Designing a nanobody against a fungal NAD(P)-binding protein

A methionine, its flexible, oily side chain offered from a helix, marks this site on an NAD(P)-binding domain-containing protein from Tremellomycetes. The binder is a 126-residue nanobody, numbered sequentially rather than by an antibody scheme. No experiment stands behind the structures or outcomes here; all are computed predictions.

Target: MSKTFLVFGGGGKVARHFARLAVMEGHEVVSVVRNDDHSADLKALGAQPAIASLEEITVPSLTSLLTQHSPDSVVFSAGAGGKGPQSRTRAVDYEGAVKVFDAMENANVKRLLYVGASDVRDTTKEAPEWYTEESKSKSDSAWKSMPDYMKAKYDAELELHSRKALEYTVLRPGWLTLEPAGGVELGKTQIGNTSRELVAQVLLACAQEPGTAGLTFDVLDGQGTIQDELNKVVQGKIDAWTG

Starting nanobody: QVQLQESGGGLVQAGGSLRLSCAASGSITRLSPMGWYRQAPGKEREFVAGISFLGFTDYADSVKGRFTISRDNAKNTVYLQMNSLKPEDTAVYYCAVDAPIYDRSSGRYIGRKIYWGQGTQVTVSS

Predicted structure:
């Protein structure tokens, strides 16, 4: 059954993979981008570009955008990527996300597929119990090297978990690579690498699996199929959110 | 060029089973939704079952619980396992691929087309 997706961060590499795959499966994709730089490429994929800057847009204008397109699901794949000034990271990764949550509630658009990052957590608590010593070391390194990025992502996820009106799925990829998608591991994983193409495949799969609503889980390159791993997460109600 | 080759039809008694296969060729079909439609004499063609590249399935209400669609992406082949067959399932069964169309000169997306196989007859006797 064809769906309509509204994709924030539509010019990003994950989002372009998502648009290509979704269009190939017969879905409609509206790709929200800051400016015209990606419009020709997005149209060539079969996506519809929509220009809106999360840094600058107001919640009423964003609500109007959602009402105009009436998407079945919103995909949030926006972010400063850990680059640029700290103020832009906060403005996009946290404040921009919260604007989207508010606008979705206002427009009564409930389904959200949110691209977070692995190991986004309250670091005053102990590391997740399933982490190996290697993963604990990688966690420490990530927080030391990108504290503003990780904090902005955490604050957005914390806010999202308070939003009972939203049917969200939070995907937490590891270190993003340009490799072609292979097998997958979903759930409570170690810290490792994740193909951007694989993230897009998992996003599209979650959009078609209502059982993922309310779950937060890691996405890692692995050996399983998406169907088997998604069934595992849904049946086990596996949730990697530790608060 | 897209080509679809169905096989596996035939005559079966009510309560029996058949398995249909459809091998697809053409690069555009590899990531496209695939499925089955059927047309009984004097009726319009109707949806039976569909499957996405990622394996998500959809079924007409009249076949839920009795028919199972599956896909082997390595062989680019879709299957329809038909169990508990009824005389009402008698029809010509068509494989279908719903594929994007790209402009040949620019490579730009311009729409979609459904490609059809030639059909395979399924007859369920009482």
């Amino acid at each position: 059954m064809s769906k309509t997706f509204l994709v924030f961060g539509g010019g990003g590499k994950v989002a372009r993979h998502f648009a290509r795959l979704a269009v190939m499966e017969g879905h409609e994709v509206v790709s929200v981008v800051r400016n015209d730089d990606h419009s020709a490429d997005l149209k060539a994929l079969g996506a519809q570009p929509a220009i809106a800057s999360l840094e600058e847009i107001t919640v009423p204008s964003l609500t109007s955008l959602l009402t105009q397109h009436s998407p079945d699901s919103v995909v949030f794949s926006a972010g400063a990527g850990g680059k640029g000034p700290q103020s832009r990271t906060r403005a996009v990764d946290y404040e921009g996300a919260v604007k989207v949550f508010d606008a979705m509630e206002n427009a009564n658009v409930k389904r959200l597929l949110y691209v977070g990052a692995s190991d986004v957590r309250d670091t005053t608590k102990e590391a997740p119990e399933w982490y190996t010593e290697e993963s604990k070391s990688k966690s420490d390194s990530a927080w030391k090297s990108m504290p503003d990025y990780m904090k902005a992502k955490y604050d957005a996820e914390l806010e999202l978990h308070s939003r009972k009106a939203l049917e969200y799925t939070v995907l937490r990829p590891g270190w993003l690579t340009l490799e072609p998608a292979g097998g997958v591991e979903l759930g409570k994983t170690q810290i490792g690498n994740t193909s951007r193409e694989l993230v897009a495949q998992v996003l599209l799969a979650c959009a078609q699996e209502p059982g993922t609503a309310g779950l937060t889980f890691d996405v890692l390159d692995g050996q399983g199929t998406i169907q088997d791993e998604l069934n595992k997460v849904v049946q086990g109600k596996i949730d990697a959110w530790t608060g | 060029q897209v080509q679809l080759q169905e096989s596996g039809g035939g005559l079966v008694q009510a309560g029996g089973s058949l398995r249909l296969s459809c091998a697809a060729s053409g690069s555009i079909t590899r990531l496209s939704p695939m499925g089955w439609y059927r047309q009984a004499p004097g009726k319009e063609r109707e949806f039976v079952a569909g499957i996405s590249f990622l394996g998500f399935t959809d079924y007409a209400d009249s076949v839920k619980g009795r028919f199972t669609i599956s896909r082997d992406n390595a062989k680019n082949t879709v299957y329809l396992q038909m169990n508990s067959l009824k005389p009402e399932d008698t029809a010509v069964y068509y494989c279908a691929v719903d594929a994007p169309i790209y402009d040949r000169s620019s490579g730009r997306y311009i729409g979609r087309k459904i490609y059809w196989g030639q059909g395979t007859q399924v007859t369920v006797s009482s």

That methionine is the target's Met24. At the outset, the binder's CDR1 loop rests against Met24 and Glu25, while CDR2 reaches from Glu25 to Leu204, Ala205, Gln208 and Gln227. CDR3 covers Val23 to Gly26 and Ala44 to Gly46. Each candidate is made from the incumbent, the best design so far, and compared with it.

1. Problem: How does Y109E affect this binder? Solution: It probably underperforms the incumbent by a wide margin. The binder's Tyr109, in CDR3, lies against the target's Val23, Leu45 and Gly46, and its backbone hydrogen-bonds to that of Ala44. With glutamate, no reliable bound structure emerges. A charged side chain is presumably a poor substitute for a ring on this nonpolar patch.

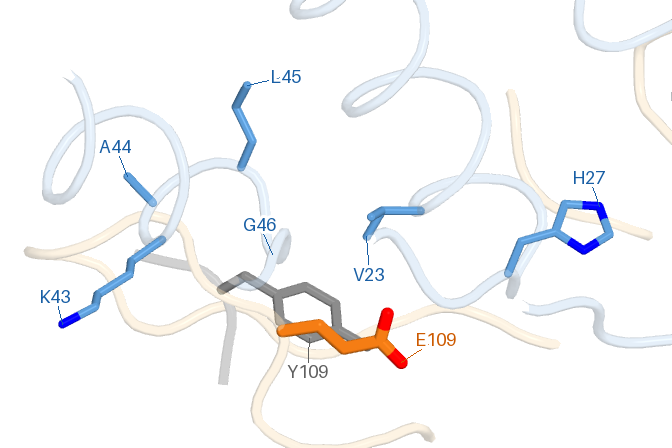
Y109E laid onto the earlier pose near Val23, Ala44, Leu45 and Gly46, with the old side chain gray, the new one orange and target residues blue. Only one of the repeated predictions is pictured each time, with dashes for its possible hydrogen bonds; the text counts only contacts that most of the models share.

2. Problem: Would you expect L54E to help the binder engage the target? Solution: No, it should hinder engagement severely. Leu54, in CDR2, nestles against the target's Leu204 and Ala205 and makes a backbone hydrogen bond to Glu25. The candidate cannot be placed with confidence. Glutamate likely pays to shed its water on that oily surface, and Glu25 may also repel it.

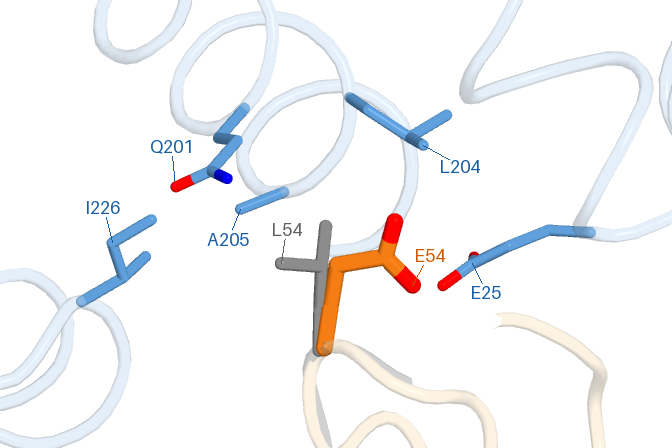
L54E laid onto the earlier pose near the target's Glu25, Leu204 and Ala205.

3. Problem: What would you expect from P100K/Y102S? Solution: Expect much weaker binding, most likely. In CDR3, Pro100 sits against the target's Met24, which Tyr102 only grazes. Replacing both leaves no dependable pose. The pair removes nonpolar surface and proline's restraint on the loop, but the effects of the two mutations cannot be separated.

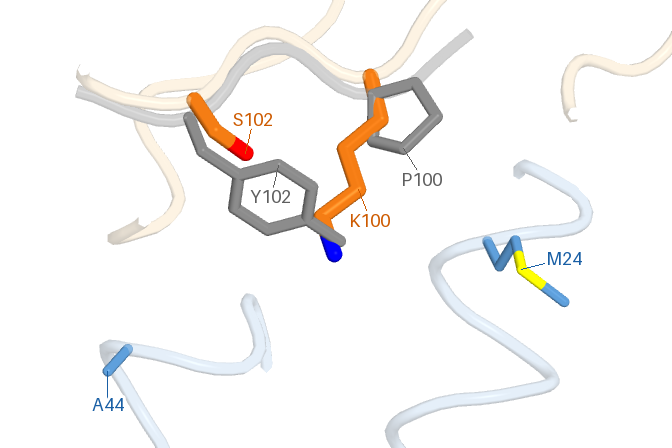
P100K/Y102S with the target's Met24 and Ala44.

4. Problem: Following F53M, how does the binder compare with the incumbent? Solution: It is predicted to bind comparably, so Phe53 stays. In CDR2, Phe53 leans on the target's Glu25 and hydrogen-bonds to it through the backbone. Methionine keeps both interactions and reaches Leu21, while the binder's Phe56 loses touch with Gln227. A long, flexible nonpolar chain can apparently stand in for the ring.

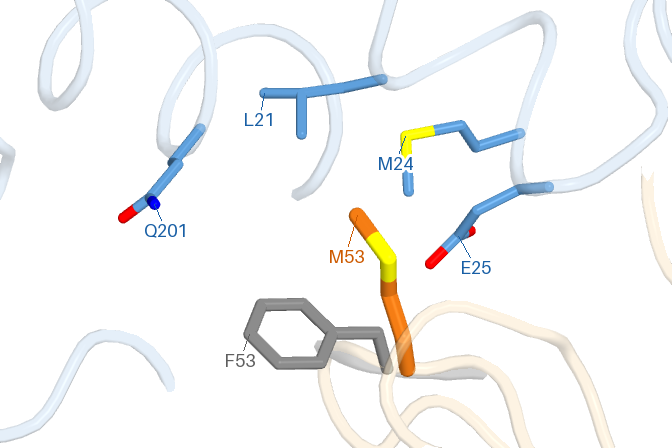
F53M with the target's Leu21, Met24 and Glu25.

5. Problem: What is the effect of P100L? Solution: It probably falls far short of the incumbent. Leucine could in principle continue the binder's nonpolar contact with the target's Met24, yet no convincing complex forms. Since both candidates lacking Pro100 fare badly, its compact shape or its hold on the CDR3 backbone may matter more than oiliness alone.

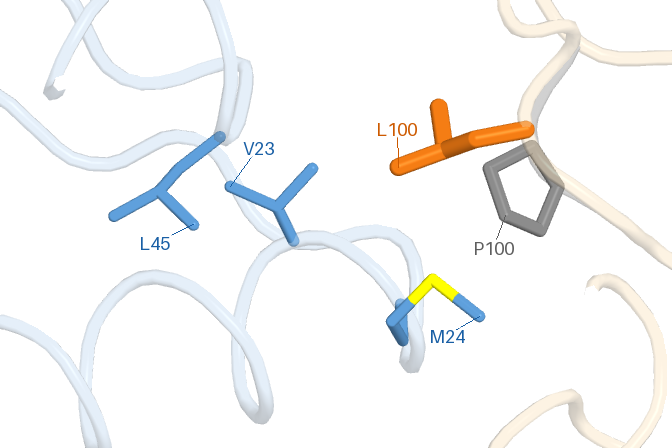
P100L with the target's Val23, Met24 and Leu45.

6. Problem: Would you expect L31E/F56Y to help engagement? Solution: Yes, it should help, and this candidate becomes the incumbent. In CDR1, Leu31 touches the target's Met24. Glu31 keeps that contact and adds a salt bridge to Arg20, although it also approaches the like-charged Glu197. In CDR2, Phe56 spans the target's Ala205, Gln208 and Gln227, whereas Tyr56 rests on Gln208 alone. The binder's Leu54 gains contact with Gln201, and Phe53 loses its backbone bond to Glu25. The salt bridge is a plausible source of the gain, but this pair cannot assign the credit.

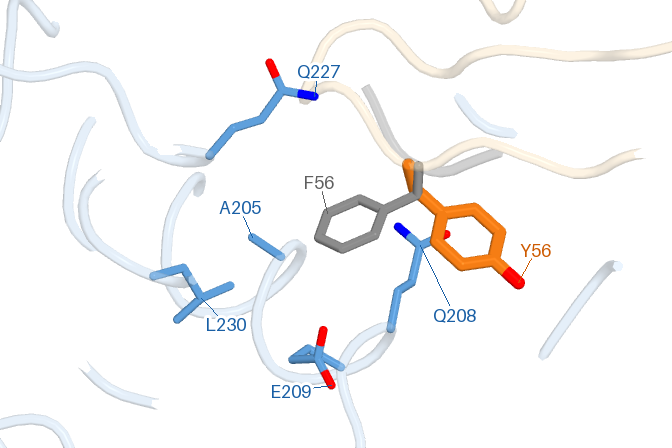
F56Y with the target's Ala205, Gln208 and Gln227.

7. Problem: What would you expect if R108Y were applied? Solution: Expect much stronger binding, probably; the mutation is carried forward. Arg108, in CDR3, touches the target's Ala44, while tyrosine covers both Ala44 and Lys43. A neutral ring can lie along lysine's hydrocarbon stem without the repulsion an arginine might meet. The wider interface shifts too: the binder's Glu31 settles against Arg20 and Leu21, and Phe53 meets Leu21. Tyr56 leaves Gln208 and Tyr109 loses its backbone bond to Ala44, so the gain may reflect a better overall seating.

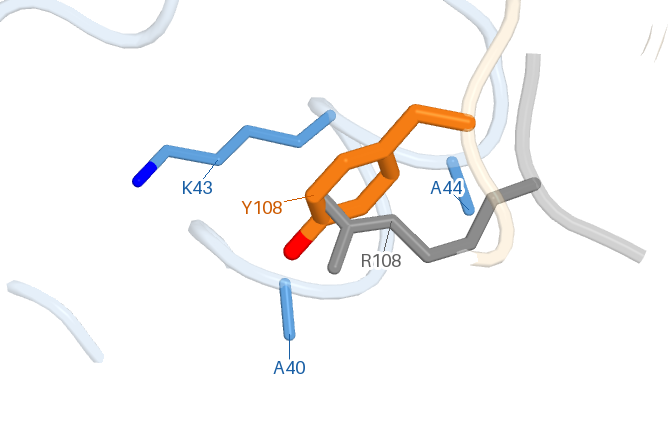
R108Y with the target's Ala40, Lys43 and Ala44.

8. Problem: Following P33N, how does the binder compare? Solution: It is predicted to bind far worse than the incumbent. Pro33, in CDR1, presses against the target's Glu25. Asparagine could offer a hydrogen bond, but the candidate has no trustworthy docked position. Proline's small, rigid ring may be needed to shape the loop here.

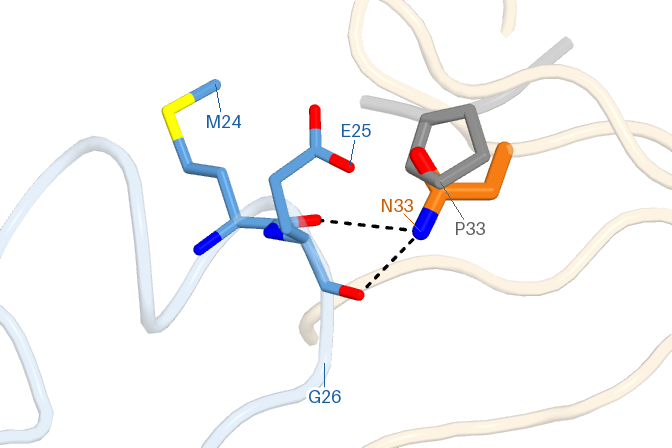
P33N with the target's Met24, Glu25 and Gly26.

9. Problem: How does Y56R affect this binder? Solution: It probably outperforms the incumbent, and takes its place. The binder's Tyr56 now lies against the target's Ala205 and Gln227. Arginine instead runs alongside Gln208 and hydrogen-bonds to it, suggesting that a long hydrogen-bond donor suits this polar spot. The gain comes despite the loss of backbone bonds from the binder's Gly55 to Gln227 and from Phe53 to Glu25, the latter having reappeared in the preceding incumbent.

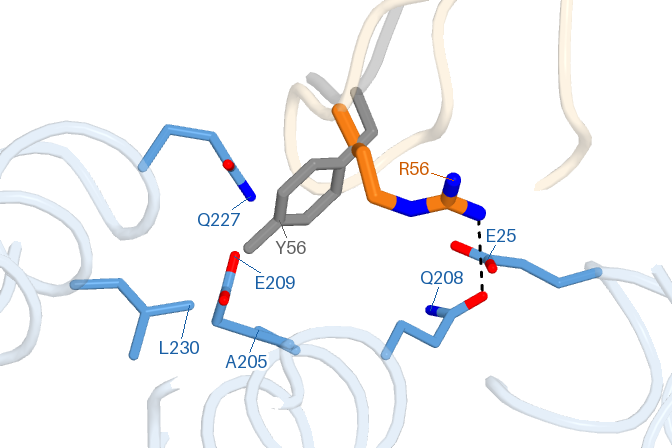
Y56R with the target's Ala205, Gln208, Glu209 and Gln227.

10. Problem: Would you expect F53L to help engagement? Solution: No, it should hinder it, and Phe53 is retained. The binder's ring sits against the target's Leu21, whereas leucine only brushes Leu21 and Glu25. The binder's Glu31 also loses Leu21, though Ile28 picks up Met24. Given that methionine was tolerated in the starting design, this position seems to need reach that the shorter, branched leucine lacks.

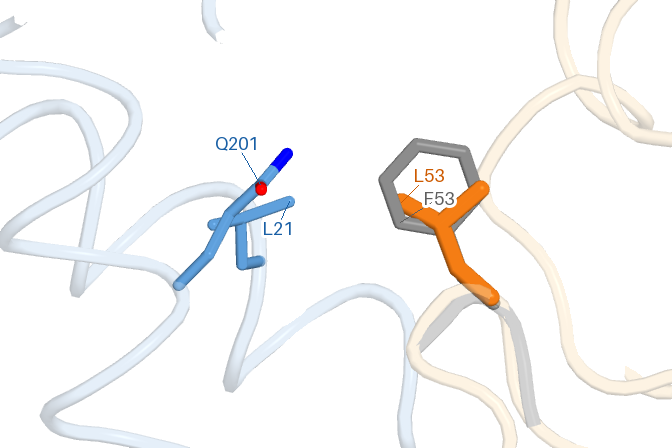
F53L with the target's Leu21 and Gln201.

11. Problem: What would you expect from L54Y? Solution: Expect far weaker binding, in all likelihood. The binder's Leu54 now fits against the target's Gln201 and Leu204, with a backbone hydrogen bond to Gln227. Tyrosine touches Leu204 and Ala205 but gives up Gln201 and that bond, and the binder's Arg56 loses its hydrogen bond to Gln208. The bulky ring may displace CDR2. Together with L54E, this suggests a spot that selects for both size and nonpolar character.

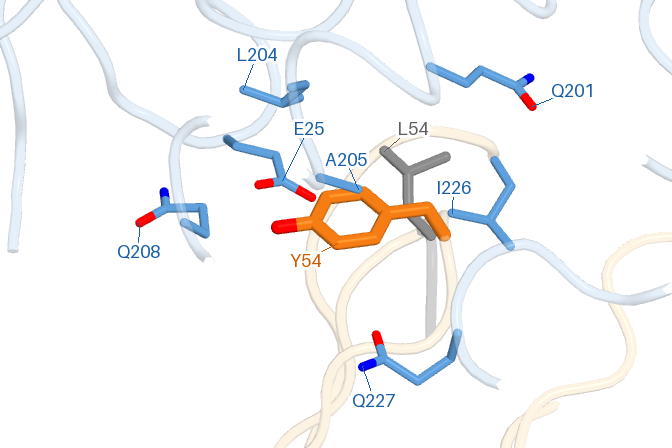
L54Y with the target's Gln201, Leu204, Ala205, Gln208 and Gln227.

12. Problem: Following E31L/P33I, how does the binder compare? Solution: It is predicted to bind much worse, with no credible pose. The pair removes the binder's Glu31, which bridges to the target's Arg20 and touches Leu21 and Met24, along with the proline against Glu25. Leu31 was compatible with the starting complex, and P33N also lost its pose, so suspicion falls on position 33, though either mutation could contribute.

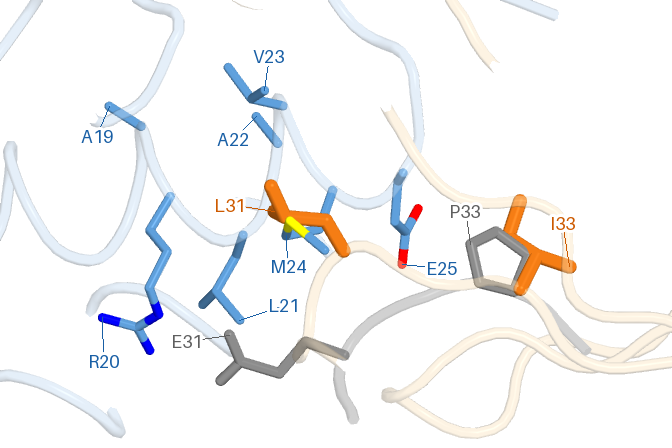
E31L/P33I laid onto the earlier pose near the target's Arg20, Leu21, Met24 and Glu25.

13. Problem: What is the effect of E31N? Solution: It probably underperforms the incumbent badly. Asparagine still touches the target's Leu21 and Met24, and the binder's Ile28 gains Met24, but the salt bridge to Arg20 becomes a neutral hydrogen bond. Removing the like charge near Glu197 does not make up the difference. Glutamate's charge, perhaps helped by its length, therefore appears important.

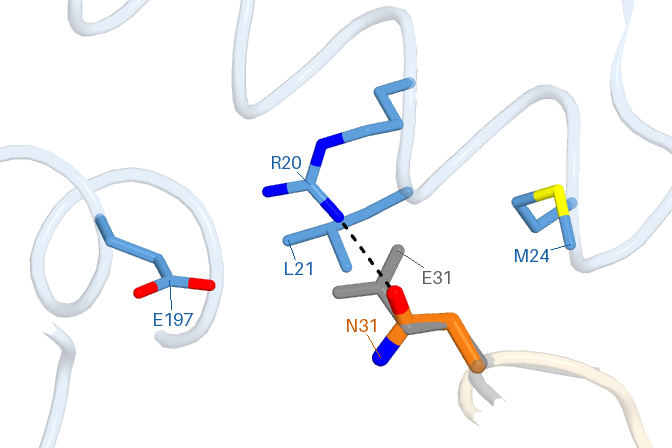
E31N with the target's Arg20, Leu21, Met24 and Glu197.

14. Problem: Would you expect R112Q to help engagement? Solution: No, it should hinder it greatly. Arg112, in CDR3, hydrogen-bonds to the backbone of the target's Val23 and Met24 and lies against Gly26, where the helix gives way to a loop. With glutamine, the binding mode is uncertain. Helix ends like this expose carbonyl oxygens that favor a positive donor, and the shorter, neutral glutamine likely cannot satisfy them as well.

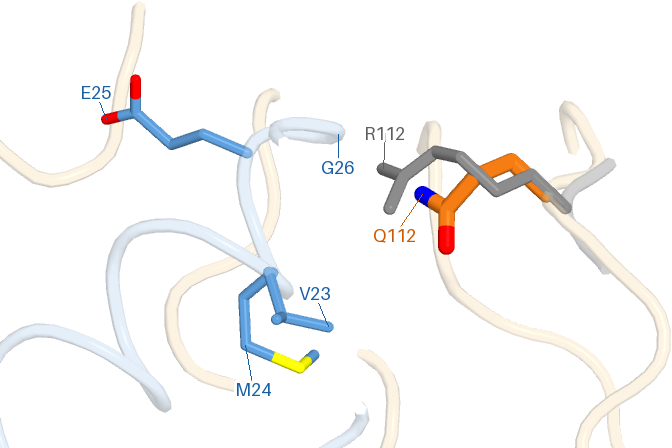
R112Q laid onto the earlier pose near the target's Val23, Met24 and Gly26.

The best design overall is candidate 9, carrying L31E/F56R/R108Y. It has a confidently modelled interface and is predicted to bind far better than the starting nanobody.

Final nanobody: QVQLQESGGGLVQAGGSLRLSCAASGSITRESPMGWYRQAPGKEREFVAGISFLGRTDYADSVKGRFTISRDNAKNTVYLQMNSLKPEDTAVYYCAVDAPIYDRSSGYYIGRKIYWGQGTQVTVSS

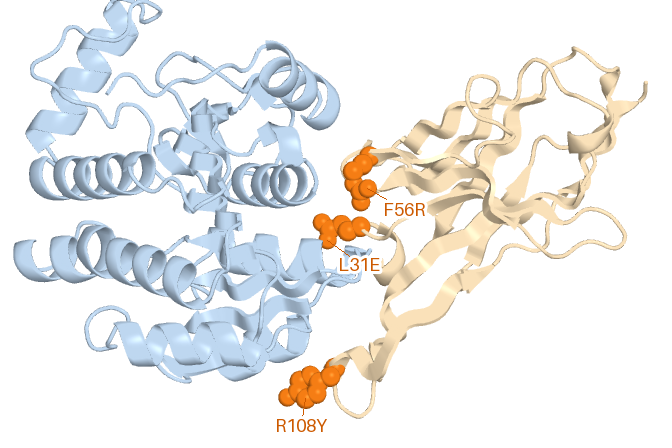
The final complex, with the target pale blue, the binder pale orange and the side chains that differ from the start as orange spheres.

The predictions favor a binder that surrounds the target's Met24 helix with nonpolar contacts and well-placed charges. In CDR1, they favor glutamate at 31 to pair with Arg20, and proline at 33 against Glu25. In CDR2, they favor a far-reaching nonpolar residue at 53 for Leu21, leucine at 54 for Gln201 and Leu204, and arginine at 56 for Gln208. In CDR3, they favor proline at 100 against Met24, tyrosine at 108 over Lys43 and Ala44, tyrosine at 109 over Val23 and Leu45, and arginine at 112 for the helix end. They argue against replacing either proline, putting an acid at 54 or 109, enlarging 54, shortening 53, or neutralizing 31 or 112.